Mutating a nanobody against a PTS sugar transporter

The starting design was a nanobody of 113 residues, and the modelling could not place it reliably on its target, a PTS sugar transporter from Arcanobacterium, or possibly one domain of it. All structures here, and all gains, losses and neutral effects, were computed estimates rather than measurements.

Target sequence: MRITEEVAAERPHLQAEEVVAACGGITNIRRIDGSISRITLFLFDMTLVDVLRLRQMGIYSVVIQKESVQLIIGPEAETLLYKIAEKFGNPEEKF

Starting nanobody: DVQLQASGGGSVQAGGSLRLSCVASQNISRFREMGWYRQVPGSQRERVALIMKQITFYAGSVEGRFTISRDNAKNSIYLQMNNLKPEDSAVYYCRASNSNEYWGQGTQVTVSS

Modelled complex:
Amino acid sequence: MRITEEVAAERPHLQAEEVVAACGGITNIRRIDGSISRITLFLFDMTLVDVLRLRQMGIYSVVIQKESVQLIIGPEAETLLYKIAEKFGNPEEKF
Amino acid sequence: DVQLQASGGGSVQAGGSLRLSCVASQNISRFREMGWYRQVPGSQRERVALIMKQITFYAGSVEGRFTISRDNAKNSIYLQMNNLKPEDSAVYYCRASNSNEYWGQGTQVTVSS
């Protein structure tokens, strides 16, 4: 058994692609607002939100609103936003 | 060759509001990211807010008080600053980036108690 655990245990395991998929995919996302500890995804179809999948990723709290889902994820919110922006920002158009 | 010109700074008492504007010399749709930074003498510039298409981000110290927005028709981004505090006093710079990075010259915001 090999243990390379010291760095991995302290890193968030949130994958941008999986978070987006759990919210119905990139085409279901209208807008995202973010701050130091949370992101709010405004969605076209709220029925596509897979709350159980989001919680299994380790997201501390998932708040369902009328046209949005709020993910309270702690200090990794900014990193996740940048990773989503890479995927959502039309990678073929980045320069 | 990209020029960013920030304006809208000034003096205001605590609790007041200001609206900053940043006008680009080129179509801002070409930038992946635009945003506002601020700097107090003797410190490094800190990010205040940024905007990437449909994604916005705010520093914790300004969350709920500041709003960044974009108007592609005017090649501009804005920072609406409400409920200003003395610790918001700084020179505010706008930034735009794609594969390159561009900065405006800044606009002074002074908030007195």

Residues are numbered sequentially along each chain, without an antibody numbering scheme. Every mutation was made in the nanobody, and each variant was built on and compared with the working design, the best one up to that point.

For Asn98→Ser, in CDR3, the predicted binding outlook was roughly neutral. Serine kept the position polar while making it smaller. Neither version settled on the target, so there were no dependable contacts to compare, and Asn98 stayed.

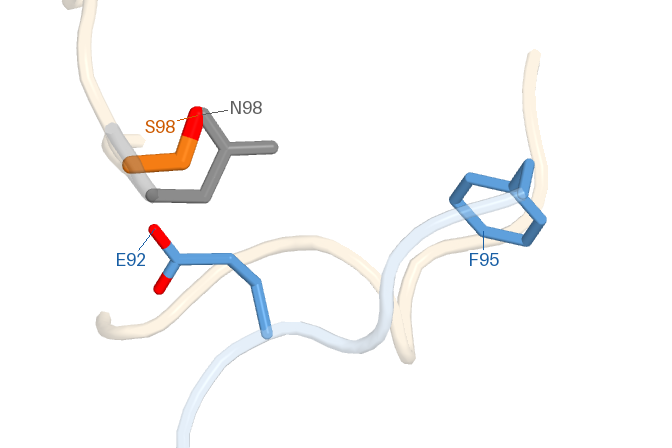
Asn98→Ser is shown with target Glu92 and Phe95, with the old side chain gray, the new one orange and target residues blue. The close-ups each come from a single predicted structure, whose polar contacts are dashed; some don't hold up in repeat predictions, and the text doesn't count them.

Ile55→Leu and Thr56→Ile, made together in CDR2, lowered predicted binding. The first moved a side-chain branch away from the backbone, and the second replaced a hydroxyl with hydrocarbon. The placement remained uncertain, neither mutation could be blamed individually, and both were discarded.

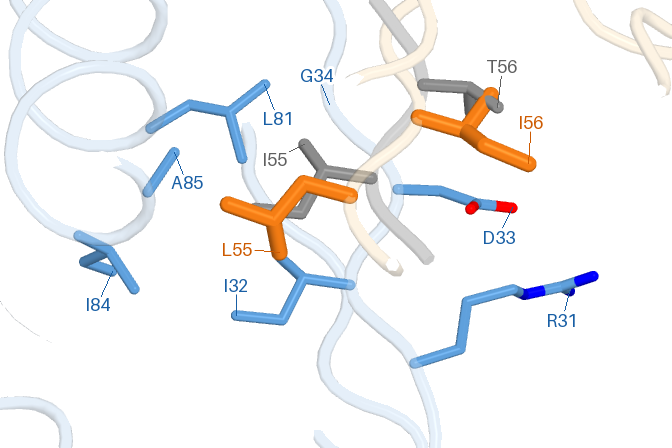
Ile55→Leu and Thr56→Ile are shown with target Ile32, Leu81, Ile84 and Ala85.

After Arg32→Lys, in CDR1, the expected affinity was about the same. The swap preserved a long, positively charged side chain and brought no clear binding mode. The working design kept its arginine.

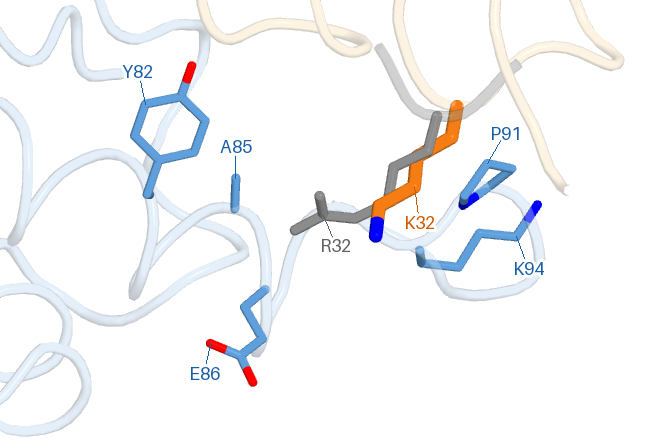
Arg32→Lys is shown with target Tyr82, Ala85 and Glu86.

Applied to CDR2, Gln54→Asp was predicted to be detrimental to binding. Aspartate shortened the side chain and added a negative charge, but with the complex still undefined, no particular contact explained the loss. The mutation was dropped.

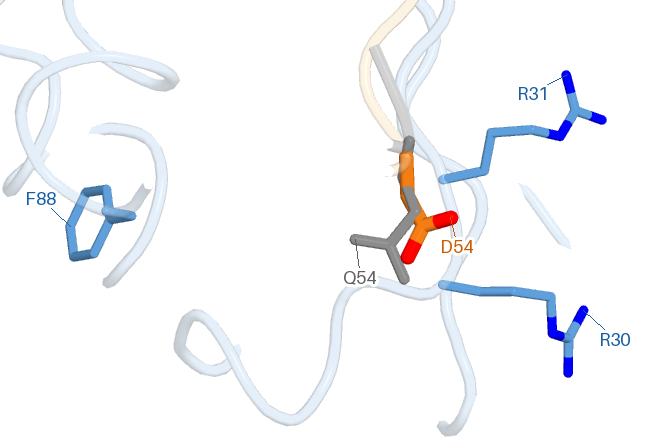
Gln54→Asp is shown with target Arg30, Arg31 and Phe88.

When introduced at the neighbouring CDR2 position, Lys53→Gln had little effect on computed binding. It traded a positive charge for a neutral amide without giving the nanobody a settled position, and it was not carried forward.

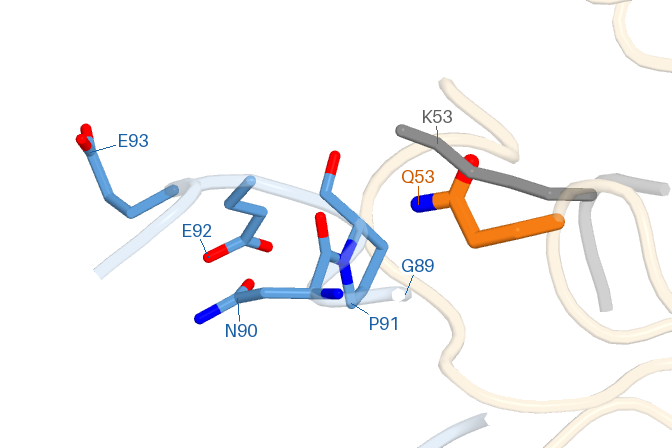
Lys53→Gln is shown with the target stretch from Gly89 to Glu93.

Predicted binding, given Leu50→Arg in CDR2, dropped. A hydrophobic side chain had become a long, charged one, which is costly wherever it is buried. No reliable interface was available to show whether that was the cause, and Leu50 was retained.

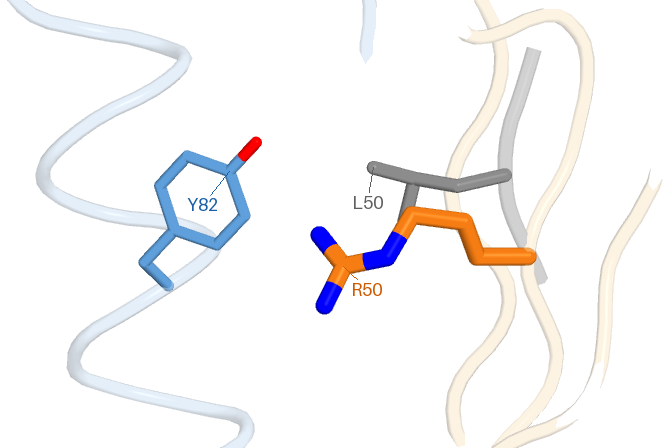
Leu50→Arg is shown with target Tyr82.

The modelled outlook for Lys53→Ile was negative. Isoleucine put a hydrophobic branch close to the backbone in place of a flexible, charged chain. Again the nanobody had no dependable placement, and the variant was set aside.

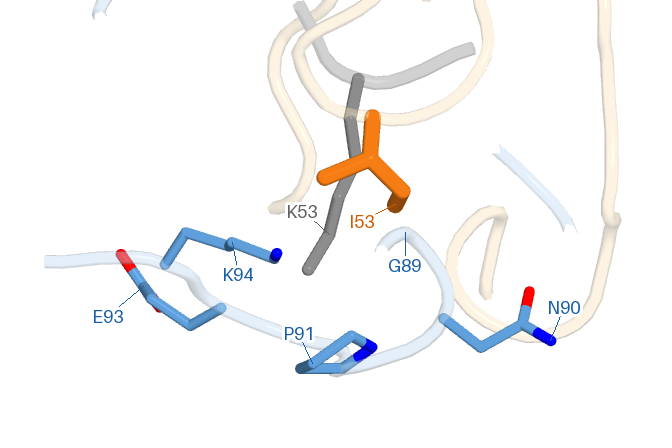
Lys53→Ile is shown with target Gly89, Asn90 and Pro91.

Lys53→Ala kept predicted binding about steady, and the placement stayed uncertain. Since both alanine and glutamine were tolerated, the lysine's charge seemed to matter little at this stage, and isoleucine had perhaps suffered from its branched, hydrophobic bulk. The starting sequence remained the working design.

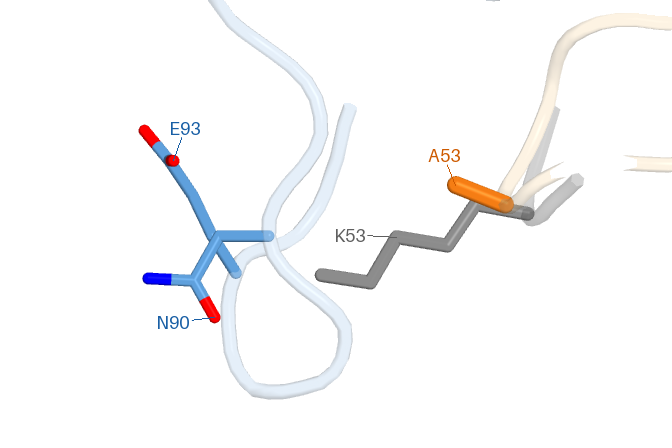
Lys53→Ala is shown with target Asn90 and Glu93.

After Gln54→Arg, the predicted affinity was far higher, and the nanobody took up a well-defined position. Arg54 formed a hydrogen bond to the backbone of target Ile29 and lay against target Arg31, while its own backbone bonded to that of target Ile32. Binder Thr56 extended this backbone pairing along target Ile32 and Gly34, so CDR2 ran beside a target strand. Arginine's long reach and hydrogen-bond donors may have helped to fix that arrangement. This variant became the working design.

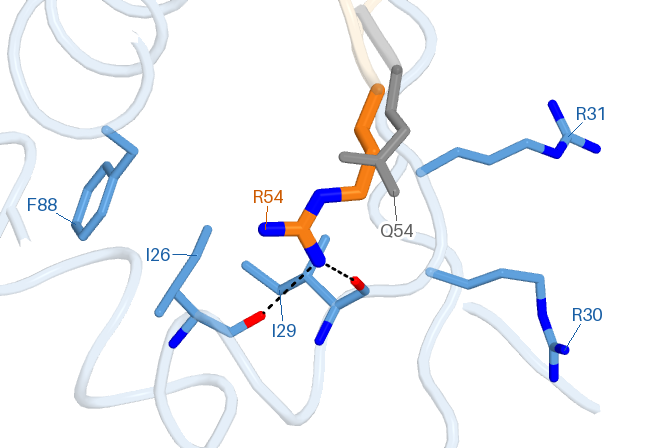
Gln54→Arg is shown with target Ile29, Arg30, Arg31 and Phe88.

Applied together, Ile55→Val and Thr56→Lys were predicted to be highly beneficial. Ile55 had rested against target Ile32, Leu81, Ile84 and Ala85, a hydrophobic patch between the strand and a helix, and the smaller valine kept all of these except Ile84. Lys56 preserved the backbone pairing, gave up threonine's hydrogen bond to target Asp33, and lay against Phe95, the last residue of the target chain.

Elsewhere, binder Ile51 also met target Phe95, Lys53 bonded to the backbone of target Gly89, and Arg54 formed a salt bridge with target Glu92, while binder Glu63 lost contact with target Ser35. Drawing the target's tail into the interface plausibly accounted for the gain, although the credit could not be divided between the mutations. Both entered the working design.

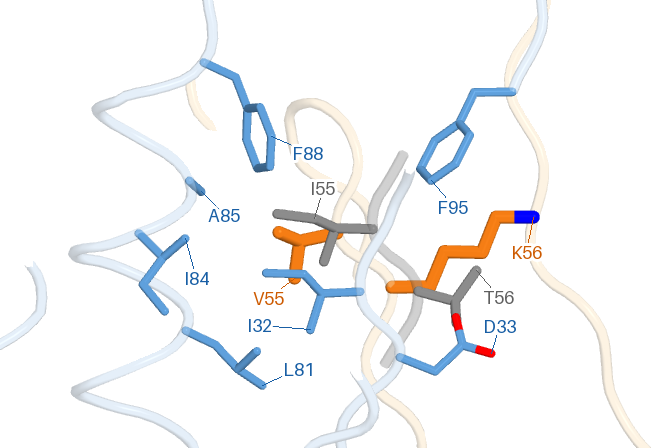
Ile55→Val and Thr56→Lys are shown with target Ile32, Asp33, Leu81, Ala85 and Phe95.

When introduced as a pair, Val55→Leu and Phe57→Leu severely impaired predicted binding. Val55 had occupied the hydrophobic patch, and the Phe57 ring had covered target Gly34, Ser35, Ile36, Glu78 and Leu81. With the leucines, the defined complex disappeared. Both positions were still hydrophobic, which suggested that shape mattered at one or both. The pair was rejected.

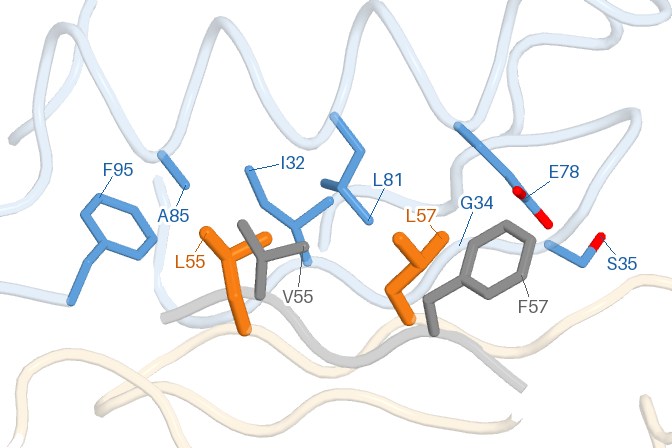
Val55→Leu and Phe57→Leu are shown with target Ile32, Gly34, Ser35, Glu78 and Leu81.

Computed binding, given Phe57→Tyr alone, fell sharply. Tyrosine kept most of the ring's neighbours but lost target Ile36, and the nanobody shifted. Binder Arg54 returned to target Arg31 and lost its salt bridge, while Ile51 and Lys53 let go of target Phe95 and Gly89. The added hydroxyl probably could not be accommodated without moving the ring, so a small chemical change disturbed distant contacts. Phe57 stayed.

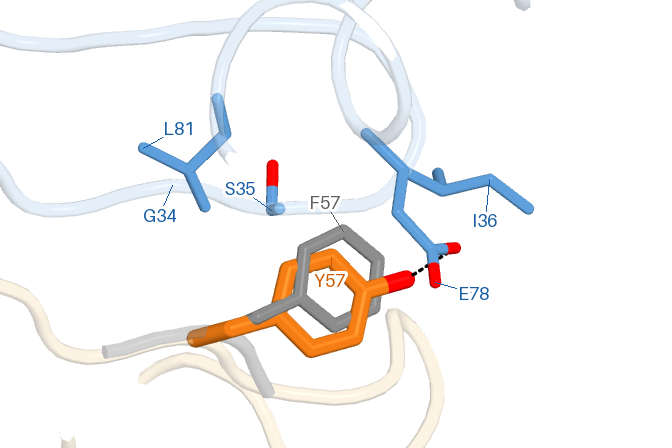
Phe57→Tyr is shown with target Gly34, Ser35, Ile36, Glu78 and Leu81.

For Lys53→Tyr with Arg54→Phe, the predicted outlook was negative. Tyr53 lay along target Ala85 and Gly89 to Pro91, without the lysine's hydrogen bond to Gly89. Phe54 kept the backbone pairing and nestled among target Ile26, Ile29, Arg31, Ile32, Ile84 and Phe88, but could not form the salt bridge with Glu92. Binder Ile51 and Lys56 both lost target Phe95, and Lys56 came near the like charge of target Arg31. The new hydrophobic contacts apparently did not repay the weaker hold on the tail, and neither mutation was kept.

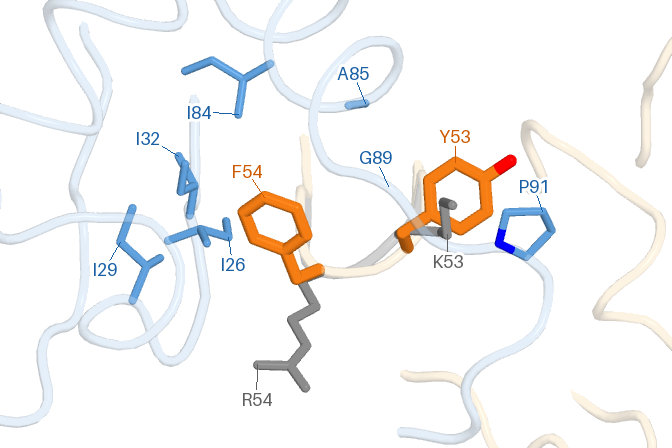
Lys53→Tyr and Arg54→Phe are shown with target Ile26, Ile29, Ile32, Ile84 and Pro91.

Arg54→Gln, a return to the starting residue, raised predicted binding. Glutamine kept the backbone bond to target Ile32 and the contact with Phe88. In place of the salt bridge, it hydrogen-bonded to both the side chain and the backbone of target Glu92, and it also touched Phe95. Framework Arg70 of the binder gained a bond to the Glu92 backbone, while binder Met52 lost target Ala85 and Lys53 lost target Gly89 and Pro91.

The preference at position 54 thus depended on its neighbours. Arginine had been favored alongside Ile55 and Thr56, but with Val55 and Lys56 in place and the tail engaged, the shorter amide seemed to fit better. This variant became the working design.

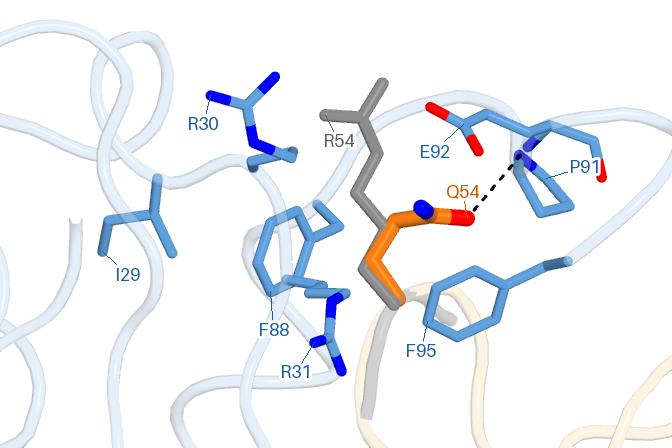
Arg54→Gln is shown with target Phe88, Pro91, Glu92 and Phe95.

After Ser29→Ile, in CDR1, the expected affinity was essentially unchanged. Serine had made no lasting contact, and isoleucine only grazed target Pro91, while binder Asn72 gained a hydrogen bond to the backbone of target Glu92. The position was probably too peripheral for extra hydrophobic surface to count, and Ser29 was retained.

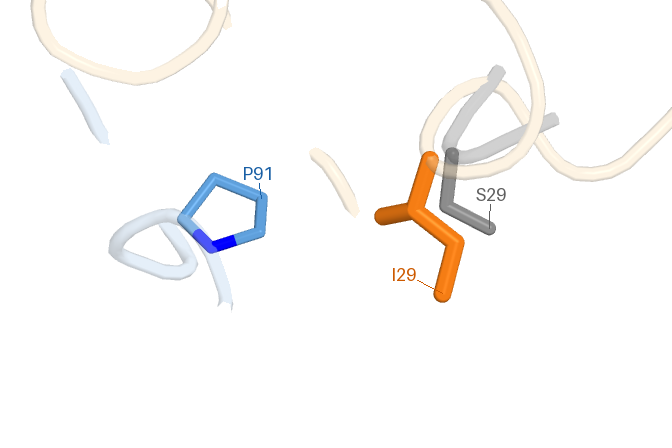
Ser29→Ile is shown with target Pro91.

Applied to this design, Val55→Ala was predicted to be very detrimental. Valine had sat against target Ile32, Leu81, Ala85 and Phe88, whereas alanine scarcely reached the first three. The nanobody shifted, Gln54 lost its hydrogen bonds to target Glu92, and Ile51 lost target Phe95. Binder Arg32 and Glu63 found new bonds to target Asn90 and Ser35, but these did not compensate. A lone methyl group seemed too small to fill the patch and hold CDR2 in place, so Val55 stayed.

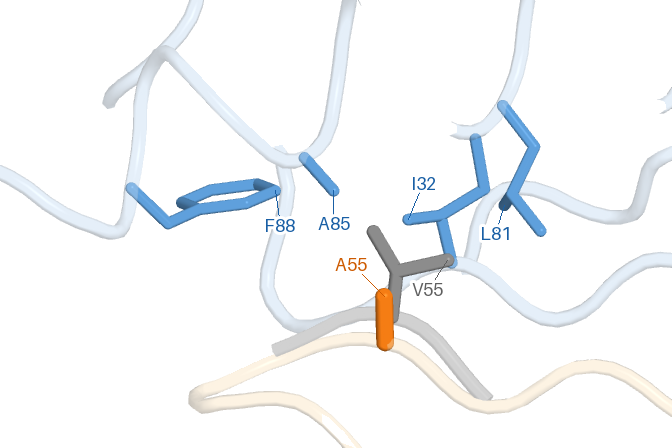
Val55→Ala is shown with target Ile32, Leu81, Ala85 and Phe88.

When introduced together, Gln54→Asp and Lys56→Thr greatly impaired modelled binding, and no reliable complex remained. Both original side chains had touched target Phe95, and Gln54 had bonded to target Glu92. Aspartate might have repelled that glutamate, and threonine might have been too short to reach the ring, but these effects could not be separated. The working design was unchanged.

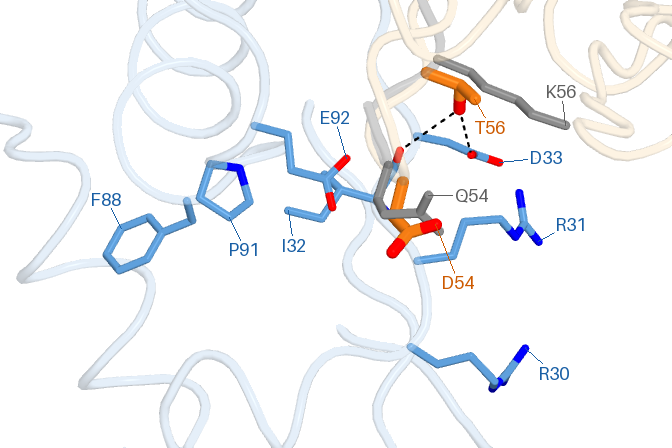
Gln54→Asp and Lys56→Thr are shown with target Arg31, Ile32, Phe88 and Glu92.

Predicted binding, given Glu33→Ile and Lys56→Thr, dropped steeply, and the placement again became uncertain. Binder Glu33, in CDR1, had rested against target Tyr82 and hydrogen-bonded to it, a bond that an isoleucine side chain cannot make. Lys56 had supplied contact with target Phe95. Threonine had supported a defined complex earlier, alongside Arg54 and Ile55, so it could not simply be assigned the blame. Both mutations were discarded.

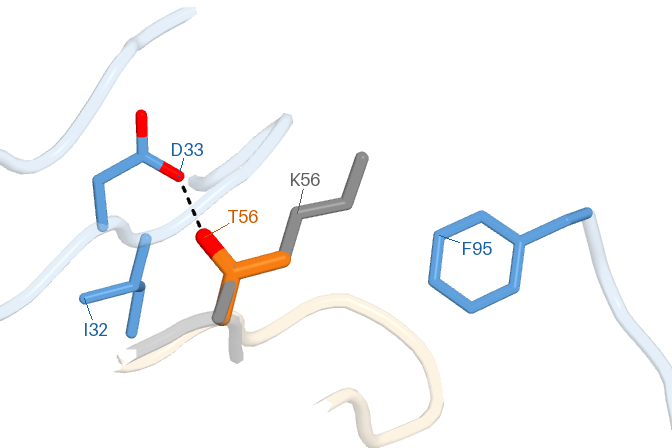
Lys56→Thr is shown with target Ile32, Asp33 and Phe95.

The computed outlook for Lys56→Pro was strongly negative, and the nanobody lost its defined position. The backbone of Lys56 had paired with target Ile32 and Gly34. Proline has no amide hydrogen to donate and fits poorly into a strand, so it probably broke that pairing as well as removing the long side chain beside target Phe95. It was not adopted.

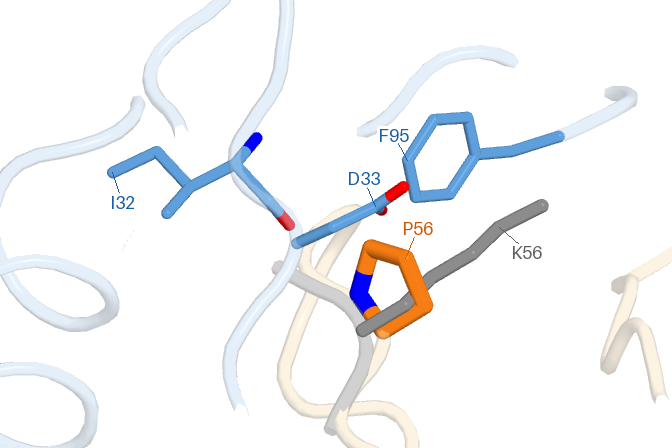
Lys56→Pro, laid onto the working design's pose, is shown with target Ile32, Asp33 and Phe95.

The best design overall was the one produced by Arg54→Gln. Because that mutation restored the original residue, it differed from the start only by Ile55→Val and Thr56→Lys, yet it had far stronger predicted binding and a confidently modelled interface.

Final nanobody: DVQLQASGGGSVQAGGSLRLSCVASQNISRFREMGWYRQVPGSQRERVALIMKQVKFYAGSVEGRFTISRDNAKNSIYLQMNNLKPEDSAVYYCRASNSNEYWGQGTQVTVSS

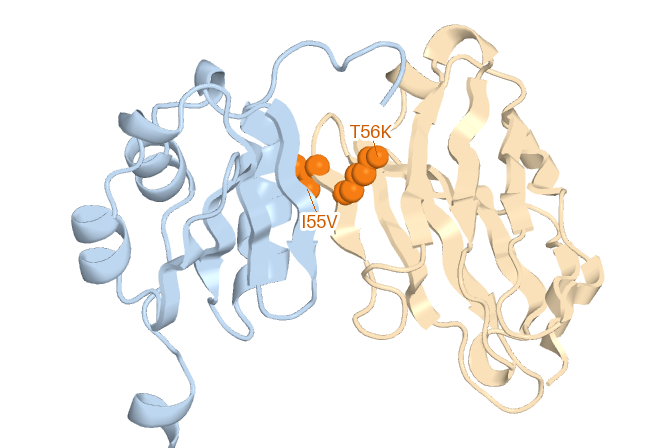
The whole final complex is shown with the target pale blue, the binder pale orange and the side chains that differ from the start as orange spheres.

The predictions favored a binder whose CDR2 ran along the target strand, with the backbones of Gln54, Lys56 and Tyr58 pairing with target Ile32 and Gly34. Position 55 called for a compact, branched hydrophobic side chain such as valine against target Ile32, Leu81, Ala85 and Phe88, and position 57 for phenylalanine beside target Ile36 and Glu78. The target's tail was best held by a neutral amide at 54 bonding to Glu92 and a long side chain at 56 lying against Phe95, supported by binder Ile51 and framework Arg70 to Asn72. Along the target helix, binder Arg32 and Arg47 formed salt bridges with Glu86 and Glu78, and binder Glu33 and Met52 met Tyr82, although the value of these contacts was not isolated in the final complex.

The predictions argued against alanine at 55, tyrosine at 57 and proline at 56, and, on the starting sequence, against aspartate at 54, isoleucine at 53 and arginine at 50. Leucine at 55 or 57 and aromatic rings at 53 and 54 also fared poorly, though only in paired mutations. Above all, the modelling favored side chains that filled the hydrophobic patch while leaving the strand paired and the tail engaged.